Engineer: The target is the minor tail protein: MAEPTNPVEIESRIRDVVSYIAKGSAVVRNARDEYLAAKRKYQLALATKRQECSGSRSDREDMALIANAELWEQMDTSEVTMKYAQDKKDDLEKELSGLQTSARLIMQEYNVSGR

The starting minibinder is: DDEKKELLEKAKEEGEKYIDAVKNSDDILEVIDAFFDFVEALVKLAASGMYKATKKILNETEGAVEEILKEDDQ

The predicted pose of the binder on its target:
Amino acid sequence: MAEPTNPVEIESRIRDVVSYIAKGSAVVRNARDEYLAAKRKYQLALATKRQECSGSRSDREDMALIANAELWEQMDTSEVTMKYAQDKKDDLEKELSGLQTSARLIMQEYNVSGR
Amino acid sequence: DDEKKELLEKAKEEGEKYIDAVKNSDDILEVIDAFFDFVEALVKLAASGMYKATKKILNETEGAVEEILKEDDQ
């Protein structure tokens, strides 16, 4: 770029960035909602199975875990997906913060040199 | 199950679009949009119970993205 971005272009770019952050927040919230639903389903299935089993507390817990391994995998996958989305969103926000800093530096140079 | 098959194909498609955006796009907002479209497809796939496919697509897509970013550093 041979020339600093003028204030109107900077404002438009920041508005676009804010719009994409809002989209990302909605996506992460949906991922969190799906994880919490899978967690609730797993916890209920685990508790139900423990009440059906006989034996020591340790034996009942082991039997319940084995019986619900598939629901655990579904919950685990939803959690991994949610954390992936959140971690990447955090990384993108760091990059966007860097763009905001660069925009401020360009505005400072523009004001000094273009007056 | 036609619904699960459609979700699987959508997640693969969005993963490829995200990879292409990382490789070819000069616009970070286009990359961000492609990323969130991919995550949305992954969330729907995970919600359908296809946990093995979800983890596979996530890992393969992120692996491809990481390899692309690694090459750019060289």
């Amino acid at each position: 770029m041979a020339e600093p971005t003028n204030p109107v272009e900077i404002e438009s770019r920041i508005r676009d960035v804010v719009s994409y952050i809002a989209k990302g927040s909605a996506v992460v919230r949906n991922a969190r909602d799906e994880y919490l639903a899978a967690k609730r389903k797993y916890q209920l299935a685990l508790a139900t199975k423990r009440q059906e089993c006989s034996g020591s507390r340790s034996d009942r817990e082991d039997m319940a875990l084995i019986a619900n391994a598939e629901l655990w995998e579904q919950m685990d996958t939803s959690e991994v997906t949610m954390k992936y989305a959140q971690d990447k969103k955090d990384d993108l926000e760091k990059e966007l913060s860097g763009l905001q800093t660069s925009a401020r530096l360009i505005m400072q140079e523009y004001n000094v040199s273009g007056r | 199950d036609d619904e699960k098959k459609e979700l699987l194909e959508k997640a693969k498609e969005e993963g490829e679009k995200y990879i292409d955006a990382v490789k070819n796009s000069d616009d970070i907002l286009e990359v961000i949009d492609a990323f969130f479209d991919f995550v949305e497809a992954l969330v729907k796939l995970a919600a359908s119970g296809m946990y093995k496919a979800t983890k596979k697509i996530l890992n393969e897509t992120e692996g491809a993205v990481e390899e692309i970013l690694k090459e750019d550093d060289q």

Analyst: Every structure and change in binding discussed here is computed, and none is confirmed by measurement.

Engineer: In round 1, what does Y51F/L58I do to the binder's predicted affinity?

Analyst: Raises it, so this becomes the reference. On binder helix 3, F51 drops the hydroxyl but still lies against target E70, E73, Q74 and T77, while I58 stays on target Y84. On helix 2, binder E40 gains target V27 and the A46 backbone hydrogen-bonds to target Q74, though binder V39 leaves Y84. The fit may shift subtly, but neither substitution can be credited alone.

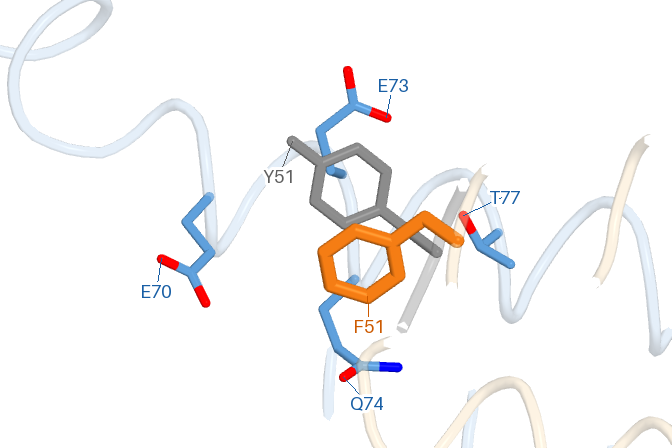
Y51F beside target E70, E73, Q74 and T77, with the old side chain gray, the new one orange and target residues blue. The close-ups each come from a single predicted structure, whose polar contacts are dashed; only those that persist from model to model count as bonds in the text.

Engineer: In round 2, will the target be bound less tightly after L29Y/F35Y/I58V?

Analyst: Yes, far less tightly, by prediction. In the reference, binder L29 rests on target R13, D16, V17 and Y20, binder F35 on target Y84, A85 and K88, and binder I58 on Y84. The variant has no reliable docking arrangement. Burying new hydroxyls could be costly, but there are no contacts to check that against.

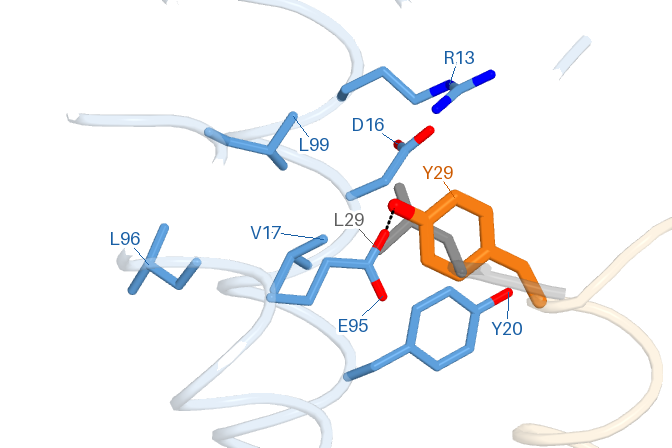
L29Y with target R13, D16, V17 and Y20.

Engineer: Is round 3's F35K/A46P something I'd regret ordering?

Analyst: Probably; predicted binding gets worse. Binder K35 keeps only target K88, a like charge, giving up Y84 and A85. Binder P46 loses the backbone hydrogen bond to target Q74, and binder F51 slips off target E70 and Q74. Proline tends to distort helices, so either substitution could be responsible.

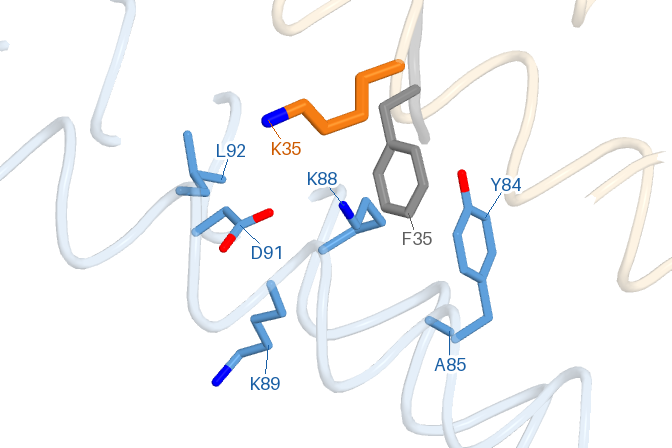
F35K with target Y84, A85 and K88.

Engineer: What's the effect of D26Q/I28L/F36K in round 4?

Analyst: Negative, and the predicted drop is large. Binder Q26, in a loop, gains a backbone hydrogen bond with target A2, and binder L28 adds target E95 to its M1 contact. But where binder F36 sat against target G24, V27 and K89, lysine only grazes K23 and V27. I suspect the lost ring, replaced by a positive charge near target lysines.

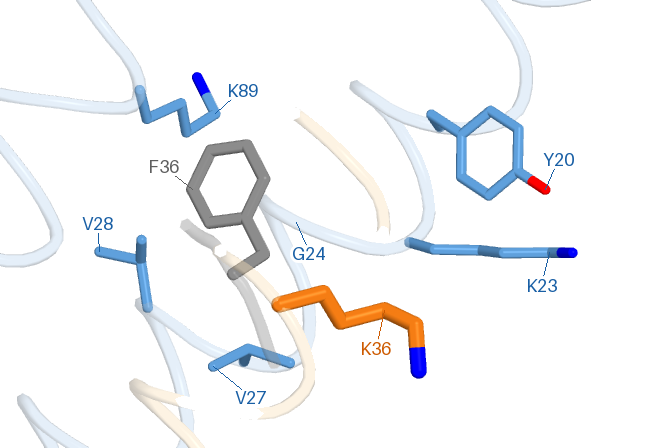
F36K with target K23, G24, V27 and K89.

Engineer: Is I32F/A47N, in round 5, an upgrade over the reference?

Analyst: Yes, a predicted upgrade, and both carry forward. On binder helix 2, F32 keeps target L92 and extends to D91. The former A47 hardly reached target E34, whereas asparagine hydrogen-bonds to it. Broader nonpolar coverage and a new polar partner could each contribute.

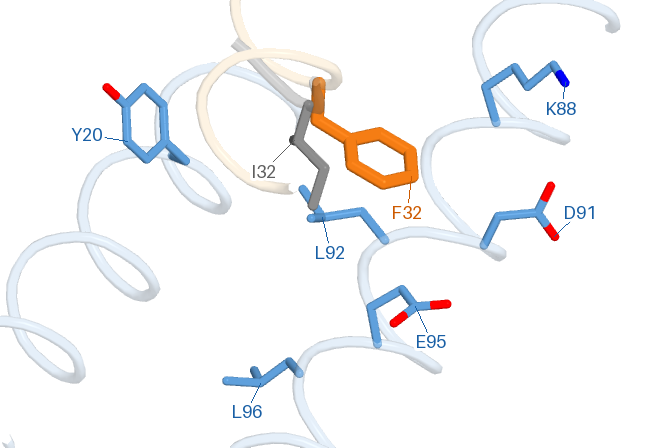
I32F with target D91 and L92.

Engineer: For round 6, should F38Y/K55F bind worse than the reference?

Analyst: Yes, it is expected to bind much worse. Binder Y38 stays on target Y84 and adds a hydrogen bond to it. Binder F55 touches target T77 and V80 but forfeits lysine's salt bridges to target E73 and D76. Leaving that acidic patch without its positive partner is the likelier cost.

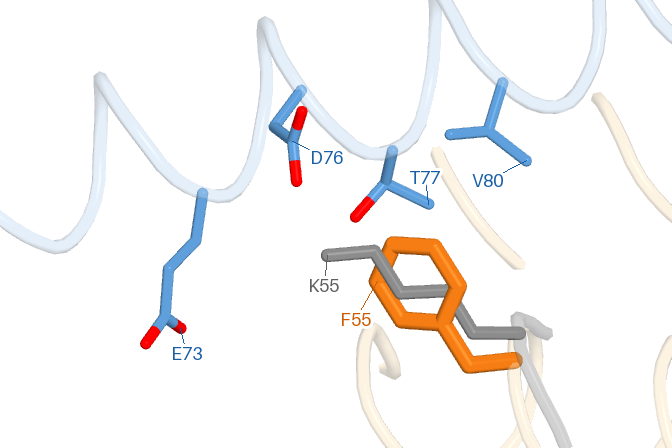
K55F with target E73, D76, T77 and V80.

Engineer: What does Y18K/F36L/A46E do to affinity in round 7?

Analyst: Lowers it sharply in the prediction, with no dependable bound structure. Previously, binder Y18 on helix 1 brushed target Y84 and K88, binder F36 covered target G24, V27, K89 and L92, and the binder's A46 backbone bonded to target Q74. Leucine may underfill its site, or glutamate may crowd position 46; the effects can't be separated.

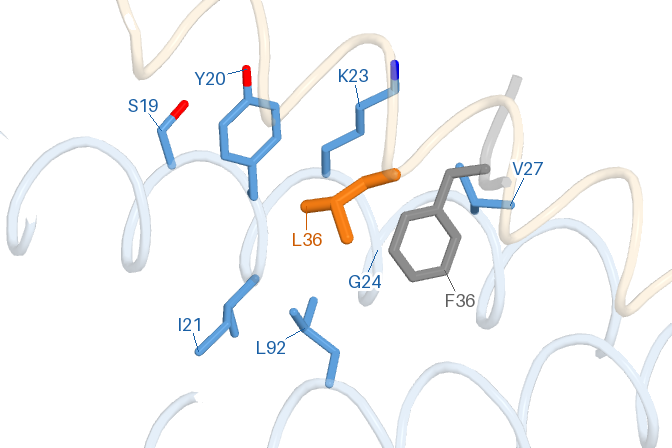
F36L, laid onto the earlier design's pose, with target K23, G24, V27 and L92.

Engineer: Will the target be held less tightly after I28K/F35V/V39I in round 8?

Analyst: No, more tightly, as modelled, making this the reference. Binder K28 turns a simple contact with target E95 into a salt bridge. Binder V35 retains only target K88, while binder I39 adds Y84 and K88 to its contacts with target V27 and A85. The neighbors seem to trade space, one shrinking as the other grows. Binder Y18 also gains a hydrogen bond to target K88. The credit belongs to the set.

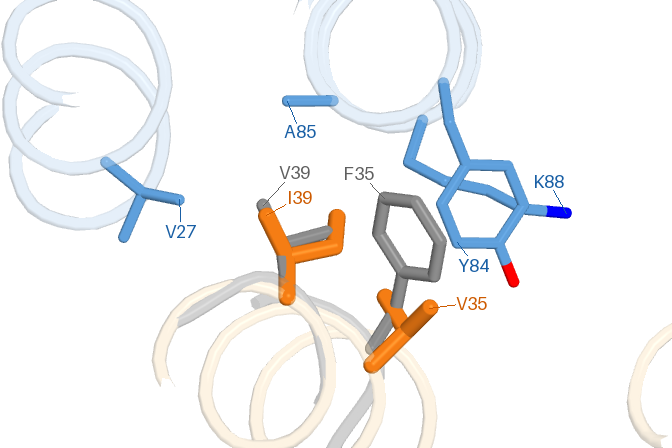
V39I and F35V with target V27, Y84, A85 and K88.

Engineer: Would I regret ordering round 9's D37N/V43I/E66K?

Analyst: Not really; predicted binding is about unchanged, and the reference stays. Binder N37 replaces a salt bridge to target K23 with a hydrogen bond. Binder I43 reaches target N30 as well as A31, and binder position 66 has no lasting contact either way. The charge at 37 looks dispensable, unless the other changes compensate.

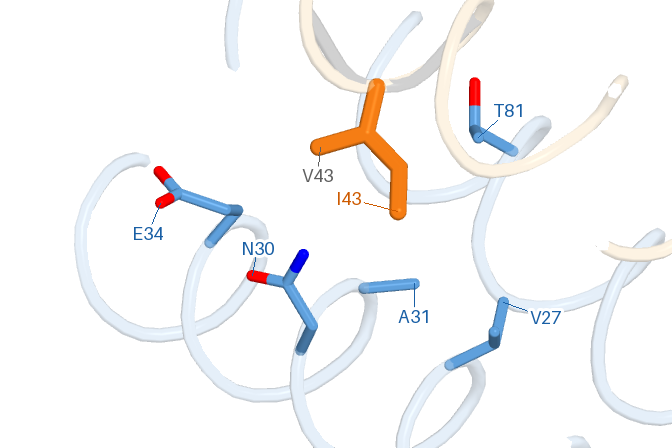
V43I with target N30 and A31.

Engineer: What's the effect of K4E/E40L/A46G in round 10?

Analyst: Neutral, by prediction. Binder position 4 makes no consistent contact, and binder L40 leans on target V27 just as glutamate did. Binder G46 loses the bond to target Q74 and only skims T77, suggesting that this bond isn't essential.

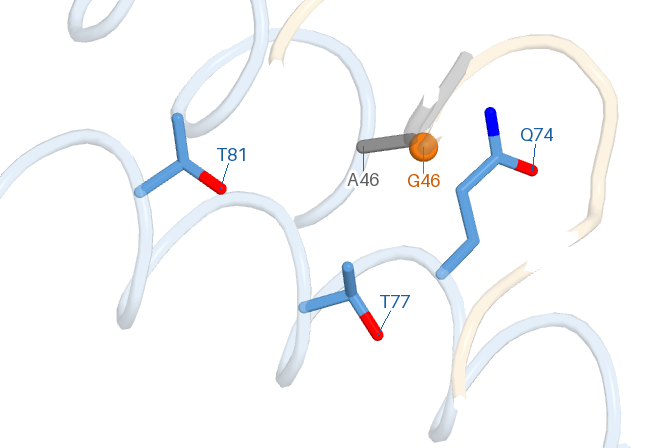
A46G with target Q74 and T77.

Engineer: Is round 11's L29F/F36W/I39Y an upgrade?

Analyst: No, a sideways move in predicted binding. Binder F29 gives up target D16 but reaches L92 and E95. Binder W36 keeps most of phenylalanine's neighbors, loses target L92 and hydrogen-bonds to the target's Y20 backbone. Binder Y39 holds target Y84 and A85 but loses V27 and K88. These larger rings fit together, with gains and losses perhaps cancelling.

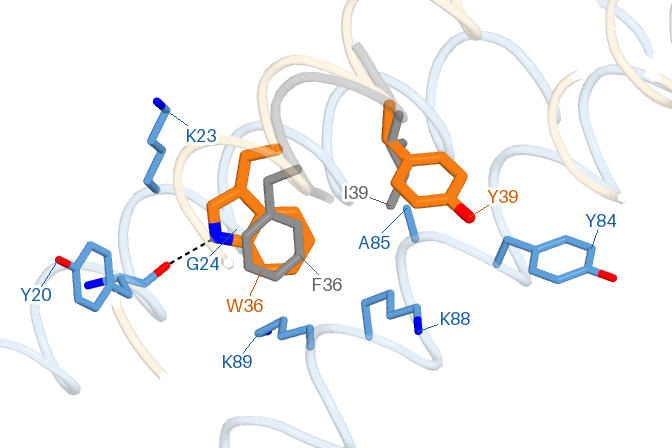
F36W and I39Y with target Y20, K23, G24, Y84, A85, K88 and K89.

Engineer: Should A46G/T61A, in round 12, bind worse than the reference?

Analyst: No, it should bind about the same, by prediction. This time binder G46 keeps the backbone bond to target Q74, which needs no side chain. Binder position 61 has no stable contact before or after. Glycine again seems acceptable at 46.

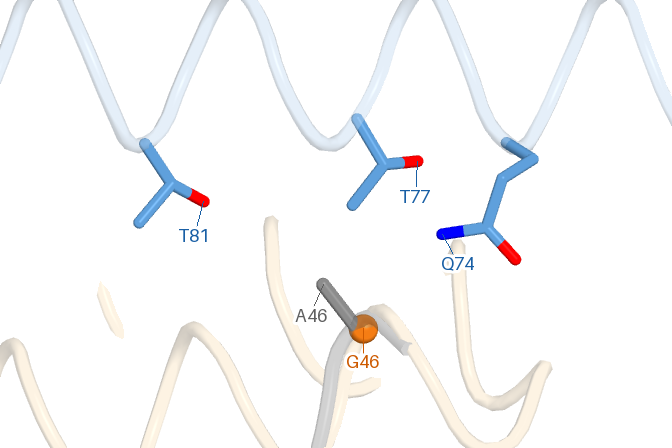
A46G with target Q74, T77 and T81.

Engineer: What does K28V/L42F/E62F do to affinity in round 13?

Analyst: Lowers it, as computed. Binder V28 loses the salt bridge to target E95, and binder F42 moves from target Y84 to T77 and T81. Binder F62 still touches Y84, but lacks glutamate's hydrogen bond to it and salt bridge to target K88. Binder F38 and I39 also leave Y84. Lost charge pairing and disturbed packing are both plausible causes.

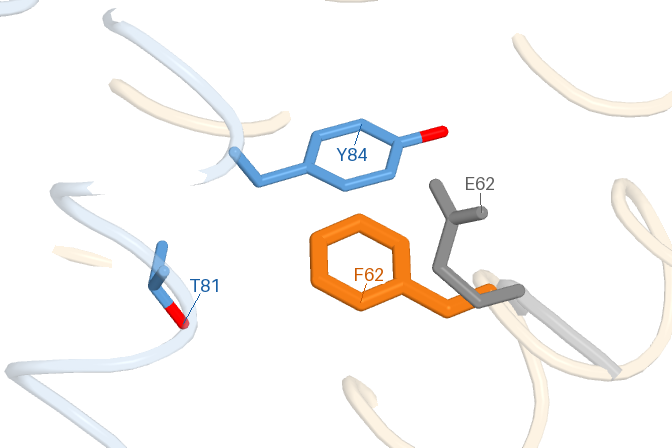
E62F with target T81 and Y84, the old binder laid onto the new pose.

Engineer: After F32A/A46V/I58Y in round 14, will the target be bound less tightly?

Analyst: Yes, less tightly in the model. Binder A32 keeps target L92 but no longer reaches D91. Binder V46 presses on target T77 and S78 instead of bonding to Q74, while binder Y58 remains on target Y84. Less coverage at 32 or extra bulk at 46 could explain it.

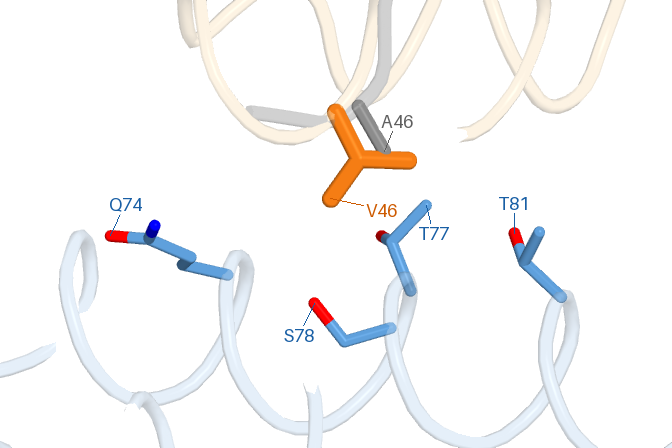
A46V with target Q74, T77, S78 and T81.

Engineer: Is N47K/T61A, from round 15, an order I'd regret?

Analyst: Not really; computed binding hardly moves. Binder K47 exchanges the hydrogen bond with target E34 for a salt bridge, and binder A61 stays out of contact. Binder K55 meanwhile loses its bridge to target E73. E34 appears to accept either polar partner.

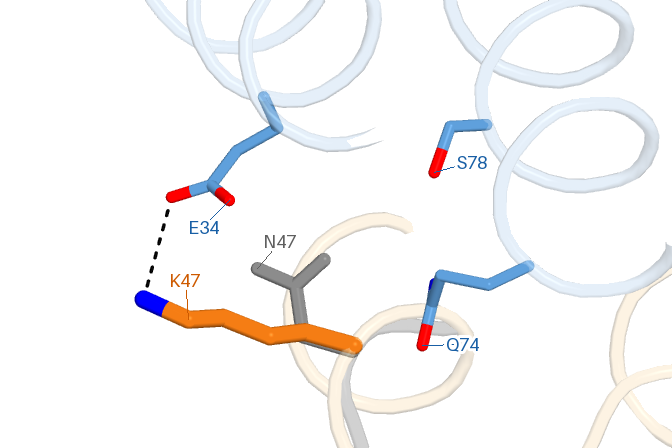
N47K with target E34.

Engineer: And the effect of K4E/E40L in round 16?

Analyst: Neutral, the prediction says. With binder A46 retained, E4 still has no regular target partner and L40 still meets target V27. Glutamate's carbon stem may already supply what leucine offers there.

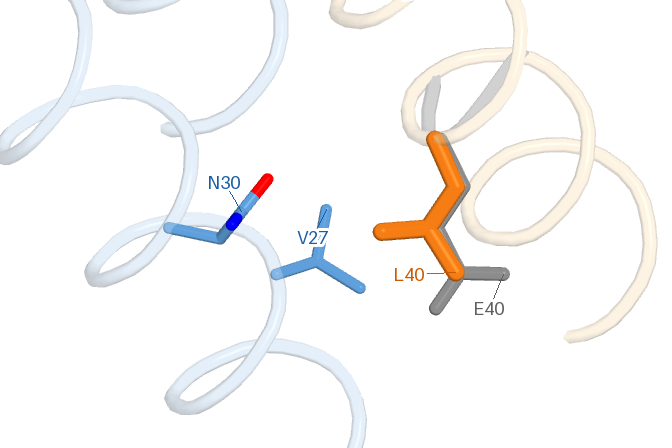
E40L with target V27 and N30.

Engineer: Is I39F/F51K an upgrade in round 17?

Analyst: No, a large predicted downgrade, without a trustworthy pose. Binder I39 had spanned target V27, Y84, A85 and K88, and binder F51 lay along target E70, E73, Q74 and T77. Tyrosine was tolerated at 39 in different company, so I lean toward blaming position 51. Despite the nearby acids, that site may need a ring more than a charge.

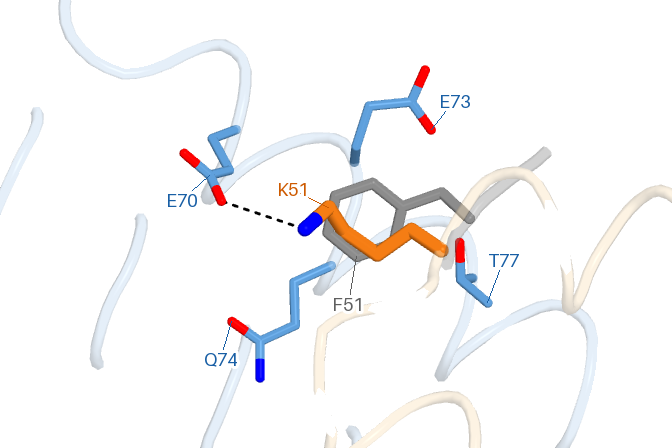
F51K with target E70, E73, Q74 and T77.

Engineer: Should round 18's V43I/N47K bind worse than the reference?

Analyst: No, it is expected to bind about as well. Binder I43 again adds target N30 to A31, and binder K47 again forms a salt bridge with target E34. Combining them brings no evident benefit.

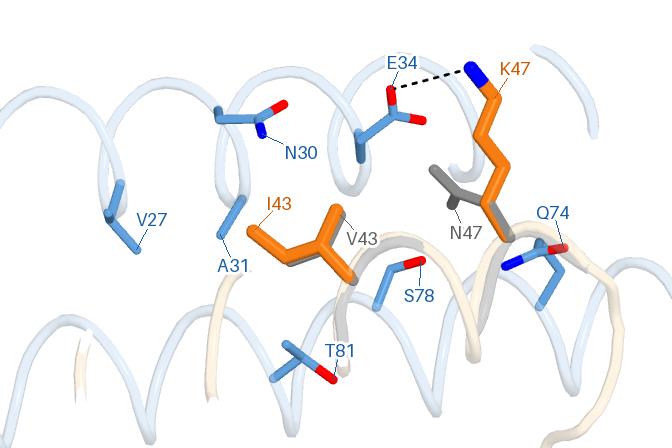
V43I and N47K with target N30, A31 and E34.

Engineer: What does E13A/V43I do to affinity in round 19?

Analyst: Nothing meaningful; predicted affinity holds steady. Binder position 13, on helix 1, has no persistent contact with either side chain. Binder I43 reaches target N30, and binder E40 now hydrogen-bonds to it. The contacts don't explain why these additions bring no gain.

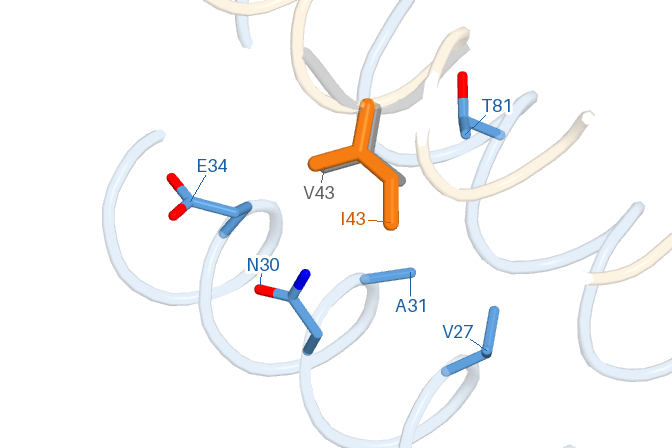
V43I with target V27, N30 and A31.

Engineer: Which design comes out best overall?

Analyst: The reference from round 8, carrying I28K/I32F/F35V/V39I/A47N/Y51F/L58I. It is predicted to bind far better than the start, with a confidently modelled interface.

Its sequence is: DDEKKELLEKAKEEGEKYIDAVKNSDDKLEVFDAVFDFIEALVKLANSGMFKATKKIINETEGAVEEILKEDDQ

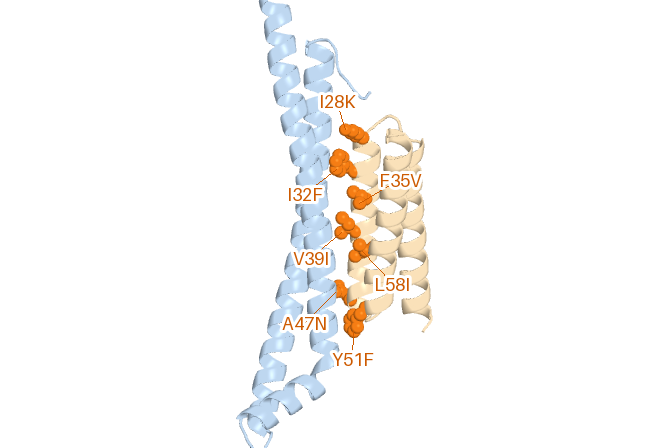
The whole final complex, target pale blue and binder pale orange, with side chains that differ from the start as orange spheres.

Engineer: So what does this target want from a binder?

Analyst: The predictions favor a nonpolar face on binder helix 2, supported by helix 3, though substitutions always came in groups and individual preferences are inferred. That means phenylalanine or tryptophan at binder 36 against target G24, V27 and K89, and phenylalanine at 32 on target L92. Leucine or phenylalanine suits binder 29 by target V17 and Y20. Binder V35 and I39 work as a pair near target K88, binder F38, L42 and I58 surround target Y84, and binder F51 covers target Q74 and T77.

Around that face, they favor complementary polar partners: binder K28 for target E95, binder K55 for target E73 and D76, binder E62 for target Y84 and K88, and asparagine or lysine at binder 47 for target E34. Binder 46 is best kept as alanine or glycine, while the swaps tried at 4, 13, 37, 40, 43, 61 and 66 seem to matter little.

The predictions argue against lysine at binder 35, 36 or 51, shrinking the rings at 32 or 36, proline or larger side chains at 46, and trading the charges at 28, 55 or 62 for nonpolar groups.